# Substitutions in a three-digit-free minibinder scaffold against a tetratricopeptide repeat protein

The target is a tetratricopeptide repeat protein from Streptomyces rubiginosohelvolus, and the binder is a 93-residue minibinder.

Target sequence: NLANALDNLGEHEQARRLHMDTLERHRLILGPDHPDTLTSANNLATALANLRQFRAAEQILGDARARSRRVLGENHPDTQRLTENLAQVLTALGRPFEAHRLRAPGGKKGQRRKRR

Starting binder sequence: SDDNIDIDSLSDEEKAEALAKNNVTPESFRESLDFMRKDLIESPEAAEAREFFKGFMREFAKGNLDEENEAVAKVLLMLFAALSPEDRAAILA

Folding the sequences together gives this model.
Amino acid sequence: NLANALDNLGEHEQARRLHMDTLERHRLILGPDHPDTLTSANNLATALANLRQFRAAEQILGDARARSRRVLGENHPDTQRLTENLAQVLTALGRPFEAHRLRAPGGKKGQRRKRR
Amino acid sequence: SDDNIDIDSLSDEEKAEALAKNNVTPESFRESLDFMRKDLIESPEAAEAREFFKGFMREFAKGNLDEENEAVAKVLLMLFAALSPEDRAAILA
């Protein structure tokens, strides 16, 4: 009902503020590439998505995913989680092909074979 | 065959449903079309991307996709149909 919907929005705004504060502290203390900092970025993006702020969530997830791929690798569970969350945000933005391309199973084919 | 993509296979109702399910607007459609052209034609990795795209569309034609991925495939078909004939041929080559 309406009252429950308003309570849920208030919870999401509170979560956004909490995760923004946590992300800021982690960036300062642990650095922007630290896995815990990337987790905080993911949590903030989730709160933004719950508030339907999908463009903002996209920007945060895009940066966090790029860092996670560089630091932890494509196949790391944290990188895969960021990738899936970014794909969901892209789908919400009406860009399902881009989301589909992110979900492509590149991790299972990690080795390239030379052709002779 | 498996690489043939039938751009006329969707009814107007199926098109509208797939667009709605995927939150597609005229703006996001244009953005997605630009992305498809860049990814499948212009990118240095375009050949690999085309093979992934064709594989996905092959599974769609076989009826092997779940409901969510079927709706995505329908939007991808609409995007592919909106490309020039030259671009479509390049992707299928």
């Amino acid at each position: 009902n309406l009252a429950n919907a308003l309570d849920n929005l208030g919870e999401h705004e509170q979560a956004r503020r909490l995760h923004m504060d946590t992300l800021e502290r982690h960036r300062l203390i642990l650095g922007p590439d630290h896995p815990d900092t990337l987790t905080s970025a993911n949590n903030l993006a989730t709160a933004l998505a719950n508030l339907r702020q999908f463009r903002a969530a996209e920007q945060i997830l895009g940066d966090a995913r790029a860092r996670s791929r560089r630091v932890l690798g494509e196949n790391h569970p944290d990188t895969q989680r960021l990738t899936e969350n970014l794909a969901q945000v892209l789908t919400a933005l009406g860009r399902p092909f881009e989301a589909h391309r992110l979900r492509a199973p590149g991790g299972k084919k990690g080795q390239r074979r030379k052709r002779r | 065959s498996d690489d043939n993509i039938d751009i006329d296979s969707l009814s107007d109702e199926e098109k509208a449903e797939a667009l709605a399910k995927n939150n597609v607007t005229p703006e996001s459609f244009r953005e997605s079309l630009d992305f498809m052209r860049k990814d499948l034609i212009e990118s240095p990795e375009a050949a690999e991307a085309r093979e992934f795209f064709k594989g996905f569309m092959r599974e769609f034609a076989k009826g092997n996709l779940d409901e969510e991925n079927e709706a995505v495939a329908k939007v991808l078909l609409m995007l592919f149909a909106a490309l020039s004939p030259e671009d479509r041929a390049a992707i299928l080559a």

All structures and effects described here are outputs of a prediction model, and none has been confirmed by experiment.

## Asparagine 69 to glutamine, glutamic acid 70 to alanine, leucine 76 to alanine

With these three substitutions on helix 4, the design is predicted to bind much more tightly than the starting binder, and it became the running best. Neither Asn69 nor Glu70 had a steady contact with the target before. Gln69 gained a hydrogen bond to the target's His100, while Ala70 still touched nothing. Residue 76 rested against the target's Phe97 both as leucine and as alanine, and the binder's Phe53 now reached Phe97 too. The smaller alanine may have made room for that aromatic contact, but the three changes came together, so their shares can't be separated.

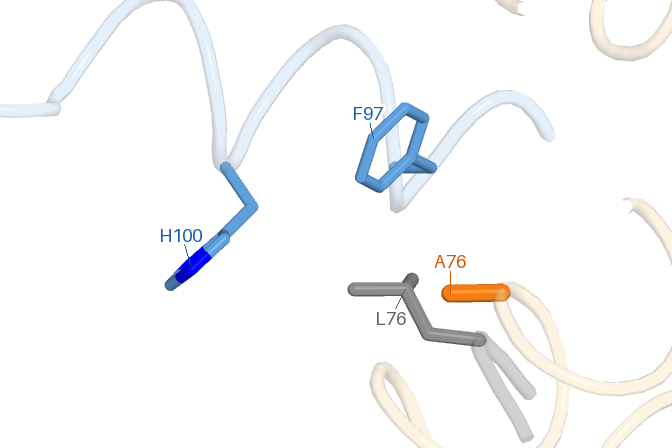
Close-up of leucine 76 to alanine, with the old side chain in gray, the new one in orange, and the target's Phe97 and His100 in blue. Each close-up shows one of several predicted models, with close polar atoms joined by dashes; the text counts only contacts that most of the models share.

## Phenylalanine 52 to glutamic acid

This single substitution on helix 3 is predicted to make the design bind more tightly, so it was carried forward as the running best. Phe52 had been lying against the target's His100, Arg101 and Ala104. Glu52 kept contact with His100 and Ala104, and added a hydrogen bond to His100 and a salt bridge with Arg101. The likely reason is charge: an acidic side chain can pair with the arginine, which a phenylalanine cannot do. Val72 lost its contact with His100, evidently a tolerable price.

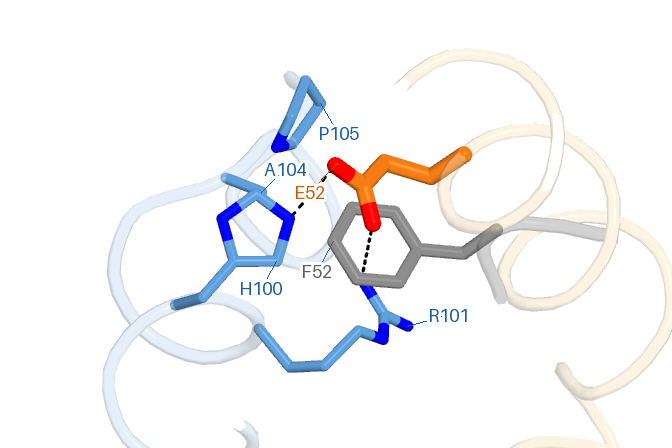
Close-up of phenylalanine 52 to glutamic acid, with the target's His100, Arg101, Ala104 and Pro105.

## Asparagine 22 to tyrosine, glutamic acid 45 to lysine, phenylalanine 53 to glutamic acid

Together, these substitutions are predicted to make the design bind much more weakly, and the running best stayed as it was. In that running best, the binder's Asn22 sat against the target's Pro96 and Phe53 against Phe97, while Glu45 had no steady contact. The model could not place the new binder reliably on the target, so there are no new contacts to compare. One plausible contributor is the swap of an aromatic ring for a charged side chain beside Phe97, though the other two changes could matter as much.

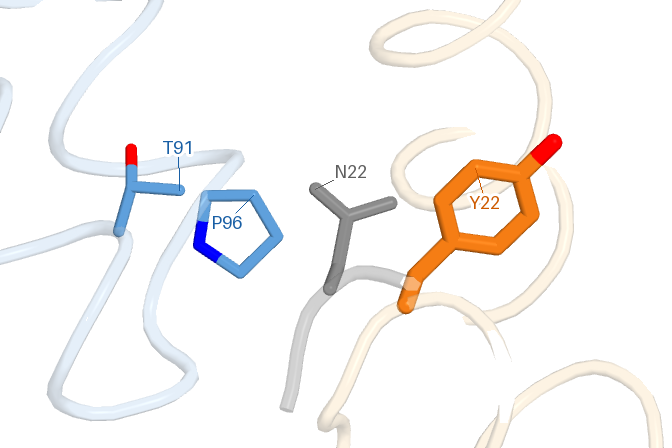
Close-up of asparagine 22 to tyrosine, the variant laid onto the earlier design's pose, with the target's Thr91 and Pro96.

## Valine 24 to threonine, serine 28 to threonine, alanine 76 to leucine

This design is predicted to bind much more weakly than the running best, which was kept. Val24, in the loop before helix 2, had rested on the target's Pro96; Thr24 made only marginal contact with Gly94 and Pro96. Ser28 had used its side chain to hydrogen bond to the backbone of Gly94. Thr28 lost that bond and lay against Leu93 and Gly94 instead, while the binder's Ser32 picked up a bond to the Gly94 backbone. Leu76 still touched Phe97. Elsewhere, Glu27 lost its salt bridge with Arg55, and Glu52 lost both its hydrogen bond and its contact with His100. Threonine is bulkier than serine, which may have disturbed the fit near Gly94, but no one change can be singled out.

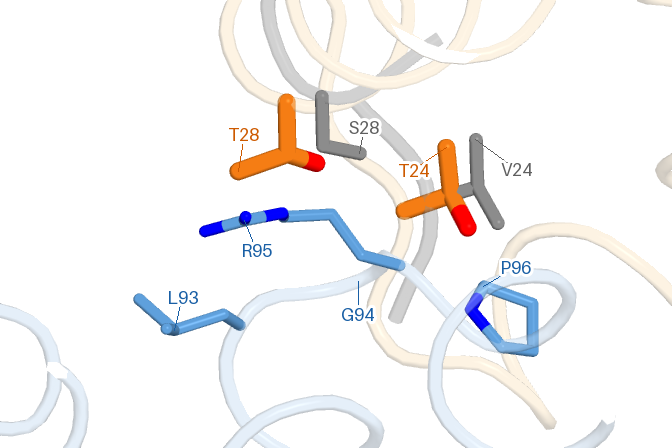
Close-up of serine 28 to threonine and valine 24 to threonine, with the target's Leu93, Gly94, Arg95 and Pro96.

## Phenylalanine 35 to methionine

Exchanging this helix 2 aromatic for methionine is predicted to make the design bind more weakly, so the running best did not change. Phe35 had covered the target's Phe97, Glu98 and Arg101, whereas Met35 touched only Glu98. Ser32 gained a hydrogen bond to Glu98 and Phe56 a contact with Phe97, but Glu52 lost its contacts with His100 and Ala104, including the hydrogen bond. Methionine is hydrophobic but has no ring, which may be why it did not replace phenylalanine here.

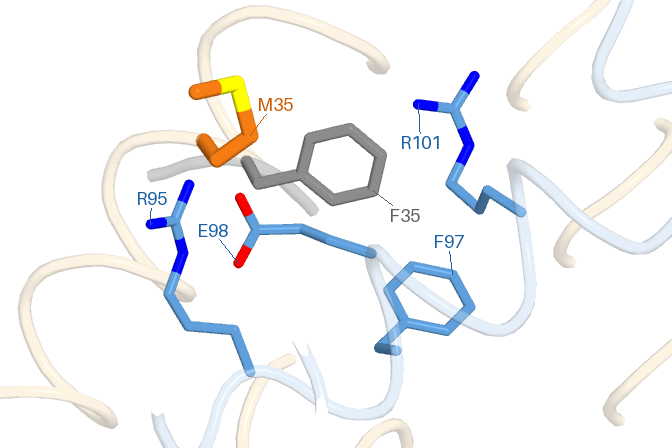
Close-up of phenylalanine 35 to methionine, with the target's Arg95, Phe97, Glu98 and Arg101.

## Glutamic acid 27 to aspartic acid

This conservative substitution left predicted binding about the same, and the running best was retained. Glu27 had formed a salt bridge with the target's Arg55; the shorter Asp27 had no steady contact. The binder's Glu31 also pairs with Arg55, which may be why the loss cost so little.

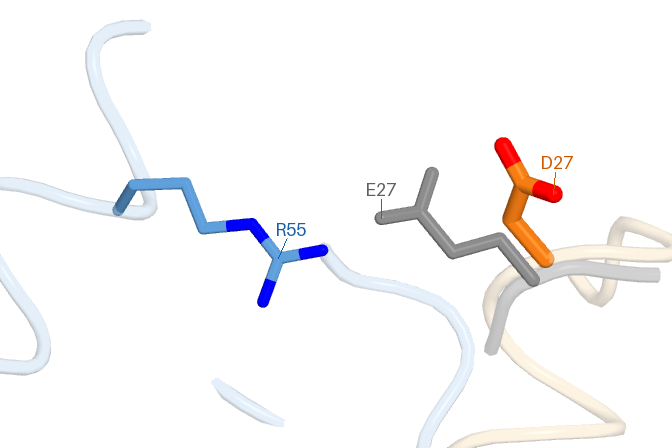
Close-up of glutamic acid 27 to aspartic acid, with the target's Arg55.

## Glutamic acid 27 to isoleucine

At the same position, isoleucine is predicted to make the design bind much more weakly, and the running best held. The salt bridge between Glu27 and the target's Arg55 cannot form with an uncharged side chain, but that loss alone is a poor explanation, since aspartic acid lost it as well at little cost. Aspartic acid does keep the negative charge, so the absence of any acidic group near Arg55 may be what hurts. The model gave no dependable placement for this variant, so its contacts can't settle the question.

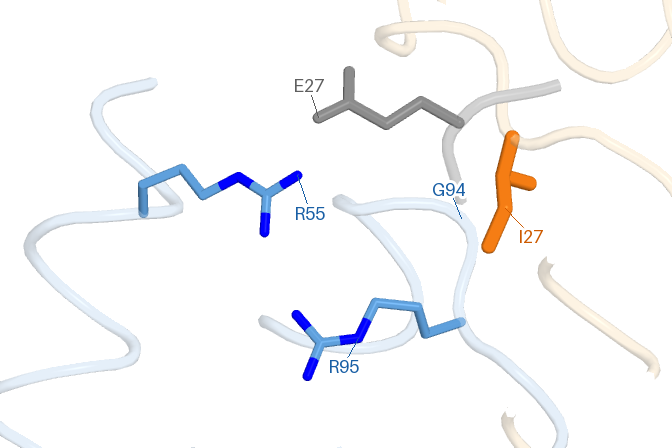
Close-up of glutamic acid 27 to isoleucine, the variant laid onto the earlier design's pose, with the target's Arg55, Gly94 and Arg95.

## Asparagine 23 to methionine, valine 24 to proline, phenylalanine 56 to leucine

The combined design is predicted to bind much more weakly, leaving the running best in place. Beforehand, the side chain of Asn23 hydrogen bonded to the backbone of the target's Thr91, Val24 rested on Pro96, and Phe56 lay against His100. The new complex was not modelled with any certainty, so what replaced those contacts is unknown. Methionine cannot make the hydrogen bond that asparagine's polar side chain made, which is one possible factor among three.

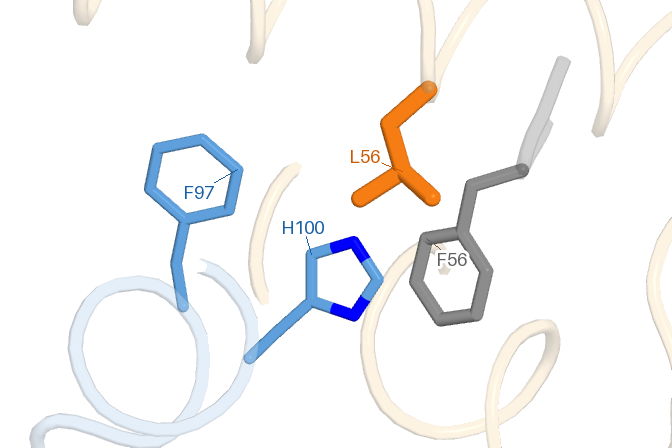
Close-up of phenylalanine 56 to leucine, with the target's Phe97 and His100.

## Phenylalanine 35 to arginine, glutamic acid 48 to tyrosine, glutamic acid 52 to threonine

Here the design is predicted to bind much more weakly, and the running best was kept. Arg35 retained contact with the target's Glu98 but not with Phe97 or Arg101. Tyr48, where glutamic acid had made no steady contact, only grazed Gly106. Thr52 reached nothing, so the salt bridge with Arg101 and the contacts with His100 and Ala104 all disappeared. The whole binder also shifted on the target, and Asn23 and Leu79 lost their contacts with Thr91 and Phe97. Threonine carries no charge to pair with Arg101, a probable part of the loss, though the three changes remain entangled.

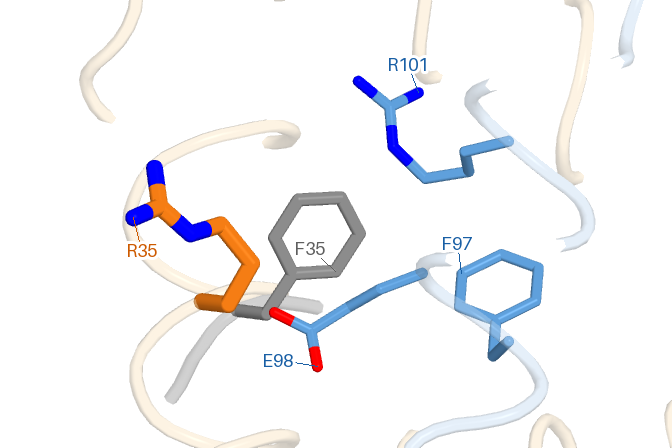
Close-up of phenylalanine 35 to arginine, with the target's Phe97, Glu98 and Arg101.

## Phenylalanine 35 to leucine, aspartic acid 39 to tyrosine, valine 72 to isoleucine

This trio is predicted to make the design bind much more weakly, so the running best was unchanged. Leu35 kept only Glu98 of the three target residues that Phe35 had touched. Tyr39 lay against Arg101, but the salt bridge that Asp39 had made there was gone. Ile72 kept Pro96 and added His100. Ser32 and Phe56 gained contacts with Glu98 and Phe97, while Glu52 lost its salt bridge with Arg101 and its contacts with His100. Removing the acidic group at position 39 probably weakened the hold on Arg101, but this design does not isolate that effect.

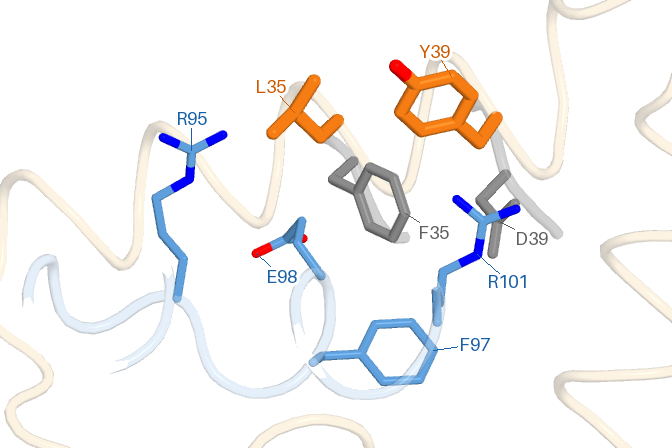
Close-up of phenylalanine 35 to leucine and aspartic acid 39 to tyrosine, with the target's Arg95, Phe97, Glu98 and Arg101.

## Phenylalanine 35 to valine

Valine alone at this position is predicted to make the design bind more weakly, and the running best stood. Val35 touched the target's Glu98 but no longer Phe97 or Arg101. Phe56 moved into contact with Phe97 and Asp39 with Arg101, yet Asn23 lost its hydrogen bond to the Thr91 backbone and Glu52 its contacts with His100. Valine is probably too small to cover what the phenylalanine covered.

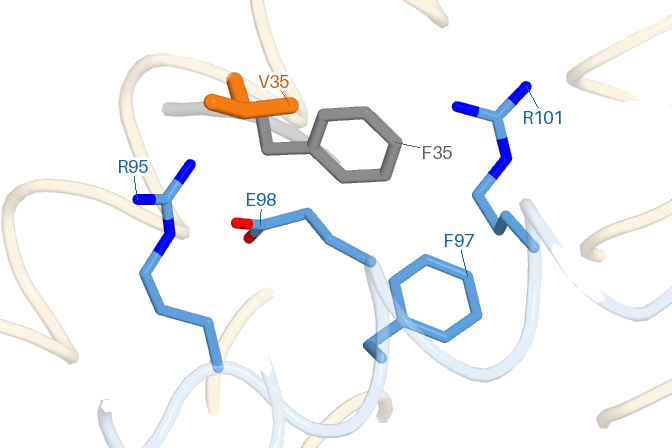
Close-up of phenylalanine 35 to valine, with the target's Arg95, Phe97, Glu98 and Arg101.

## Phenylalanine 35 to leucine

Leucine, now tested by itself, is predicted to make the design bind more weakly than the running best, which was kept. Again only the target's Glu98 stayed in contact with residue 35. Glu52 lost Ala104, and Leu79 lost Phe97. As with methionine and valine, a hydrophobic side chain without a ring seems not to be enough. The drop was smaller than when leucine came with the changes at 39 and 72, which suggests that those two, in some combination, added to the cost.

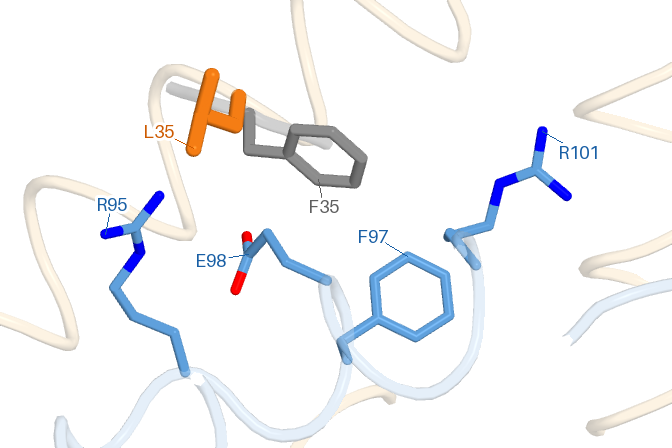
Close-up of phenylalanine 35 to leucine, with the target's Arg95, Phe97, Glu98 and Arg101.

## Phenylalanine 35 to tyrosine, aspartic acid 39 to arginine, alanine 49 to asparagine

The design with these substitutions is predicted to bind much more weakly, and the running best remained. Tyr35 kept all three of Phe35's target contacts: Phe97, Glu98 and Arg101. Arg39, however, placed a positive charge near the target's Arg101, where Asp39 had formed a salt bridge. Asn49 lost the slight contact that Ala49 had with Arg101, and Glu52 lost His100 and Ala104, while Val72 gained His100. Repulsion between like charges at position 39 is the likeliest cause, though not an isolated one.

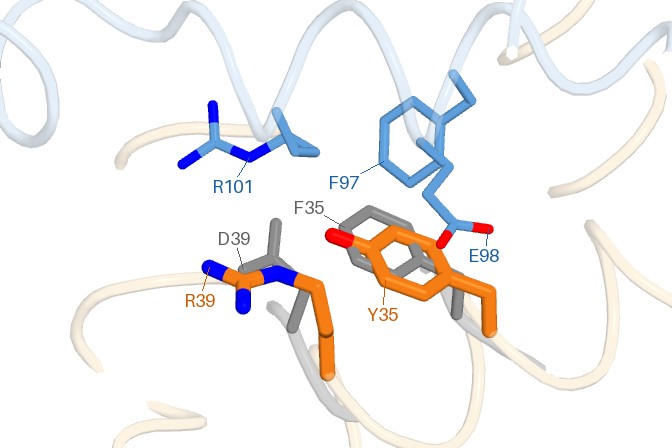
Close-up of phenylalanine 35 to tyrosine and aspartic acid 39 to arginine, with the target's Phe97, Glu98 and Arg101.

## Phenylalanine 35 to alanine

Cutting this side chain back to alanine is predicted to make the design bind much more weakly, so the running best was not replaced. Ala35 touched the target's Arg95 and none of the residues Phe35 had covered. Nearby contacts rearranged: Asn23 met Ala92, Val24 exchanged Pro96 for Gly94, and Ser32 took up a hydrogen bond to the Gly94 backbone as Ser28 lost its own. Glu27 also lost its salt bridge with Arg55. Alanine is the smallest side chain tried here and probably leaves the most surface uncovered.

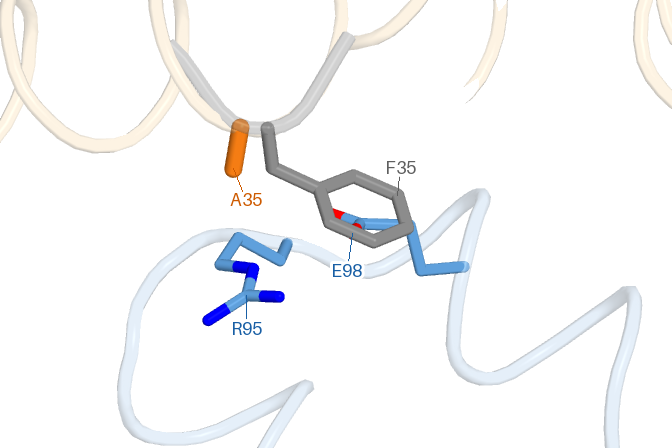
Close-up of phenylalanine 35 to alanine, the old binder laid onto the new pose, with the target's Arg95 and Glu98.

## Methionine 36 to tyrosine, glutamic acid 45 to arginine, alanine 76 to phenylalanine

This design is predicted to bind more weakly, and the running best carried on. Tyr36 stayed against the target's Phe97, as Met36 had been, and Arg45 made no steady contact, like the glutamic acid before it. Phe76 touched Pro96, Phe97 and His100, where Ala76 had touched only Phe97. Asp39 and Leu40 also gained contact with Phe97. Against these gains, Phe53 lost Phe97, Phe35 lost Arg101, and Glu52 lost its salt bridge with Arg101. The bulk added at position 76 may have displaced neighbors, but the substitutions were not tested apart.

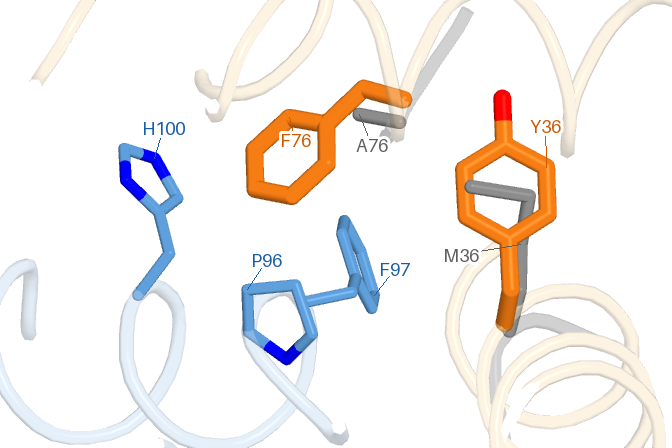
Close-up of alanine 76 to phenylalanine and methionine 36 to tyrosine, with the target's Pro96, Phe97 and His100.

## Alanine 49 to leucine

On helix 3, this lone substitution is predicted to make the design bind more weakly, and the running best was left alone. Leu49 made a fuller contact with the target's Arg101 than Ala49 had. Meanwhile Glu52, one helical turn away, lost its hydrogen bond to His100 and its contacts with His100 and Ala104. The larger side chain may have crowded out those interactions.

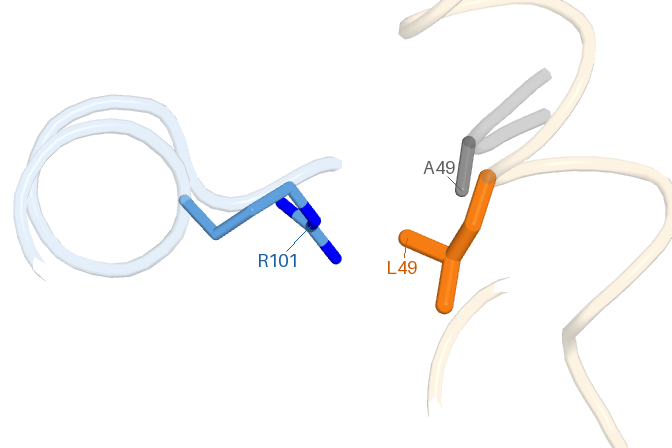
Close-up of alanine 49 to leucine, with the target's Arg101.

## The final design

The overall best is the design that combines glutamine 69, alanine 70 and alanine 76 with glutamic acid 52. It is predicted to bind much more tightly than the starting binder.

Final binder sequence: SDDNIDIDSLSDEEKAEALAKNNVTPESFRESLDFMRKDLIESPEAAEAREEFKGFMREFAKGNLDEEQAAVAKVALMLFAALSPEDRAAILA

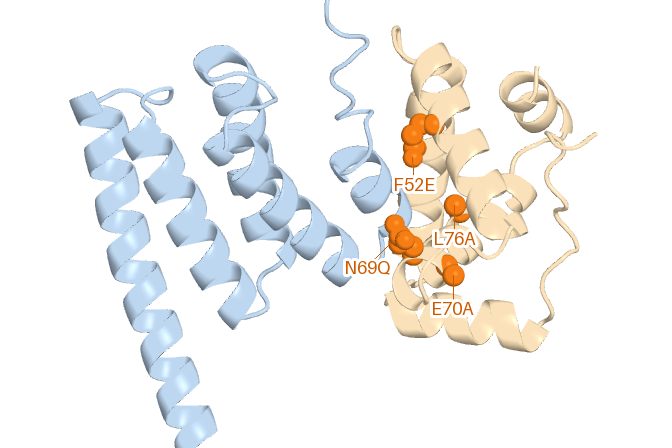
The whole final complex, with the target in pale blue, the binder in pale orange, and the side chains that differ from the start as orange spheres.

## What this target wants from a binder

The predictions favor an aromatic ring at binder position 35, set against the target's Phe97, Glu98 and Arg101. Methionine, valine and leucine each cost predicted affinity on their own, and alanine cost the most of the four. Tyrosine kept the contacts, but it was tried only alongside other changes, so its own merit is open.

Around the target's Arg101, acidic side chains are favored. Glutamic acid 52 has the clearest support, because it was an improvement by itself. Aspartic acid 39 also pairs with Arg101, and both designs that replaced it fared much worse, though always with other changes present. A positive charge there looks like something to avoid.

Near the target's Arg55, position 27 should stay acidic: aspartic acid was tolerated, isoleucine was not. Position 49 is better small, as leucine there came with the loss of Glu52's contacts to His100.

For the rest, the evidence is looser. Small alanine at 76 belongs to the best design, and both designs that enlarged it did worse, but never in isolation. Asn23, Val24, Ser28, Phe53 and Phe56 all make contacts in the final model, and every design that changed any of them was much weaker, again only in combinations. Keeping polar side chains at 23 and 28 and hydrophobic ones at 24, 53 and 56 is the cautious choice.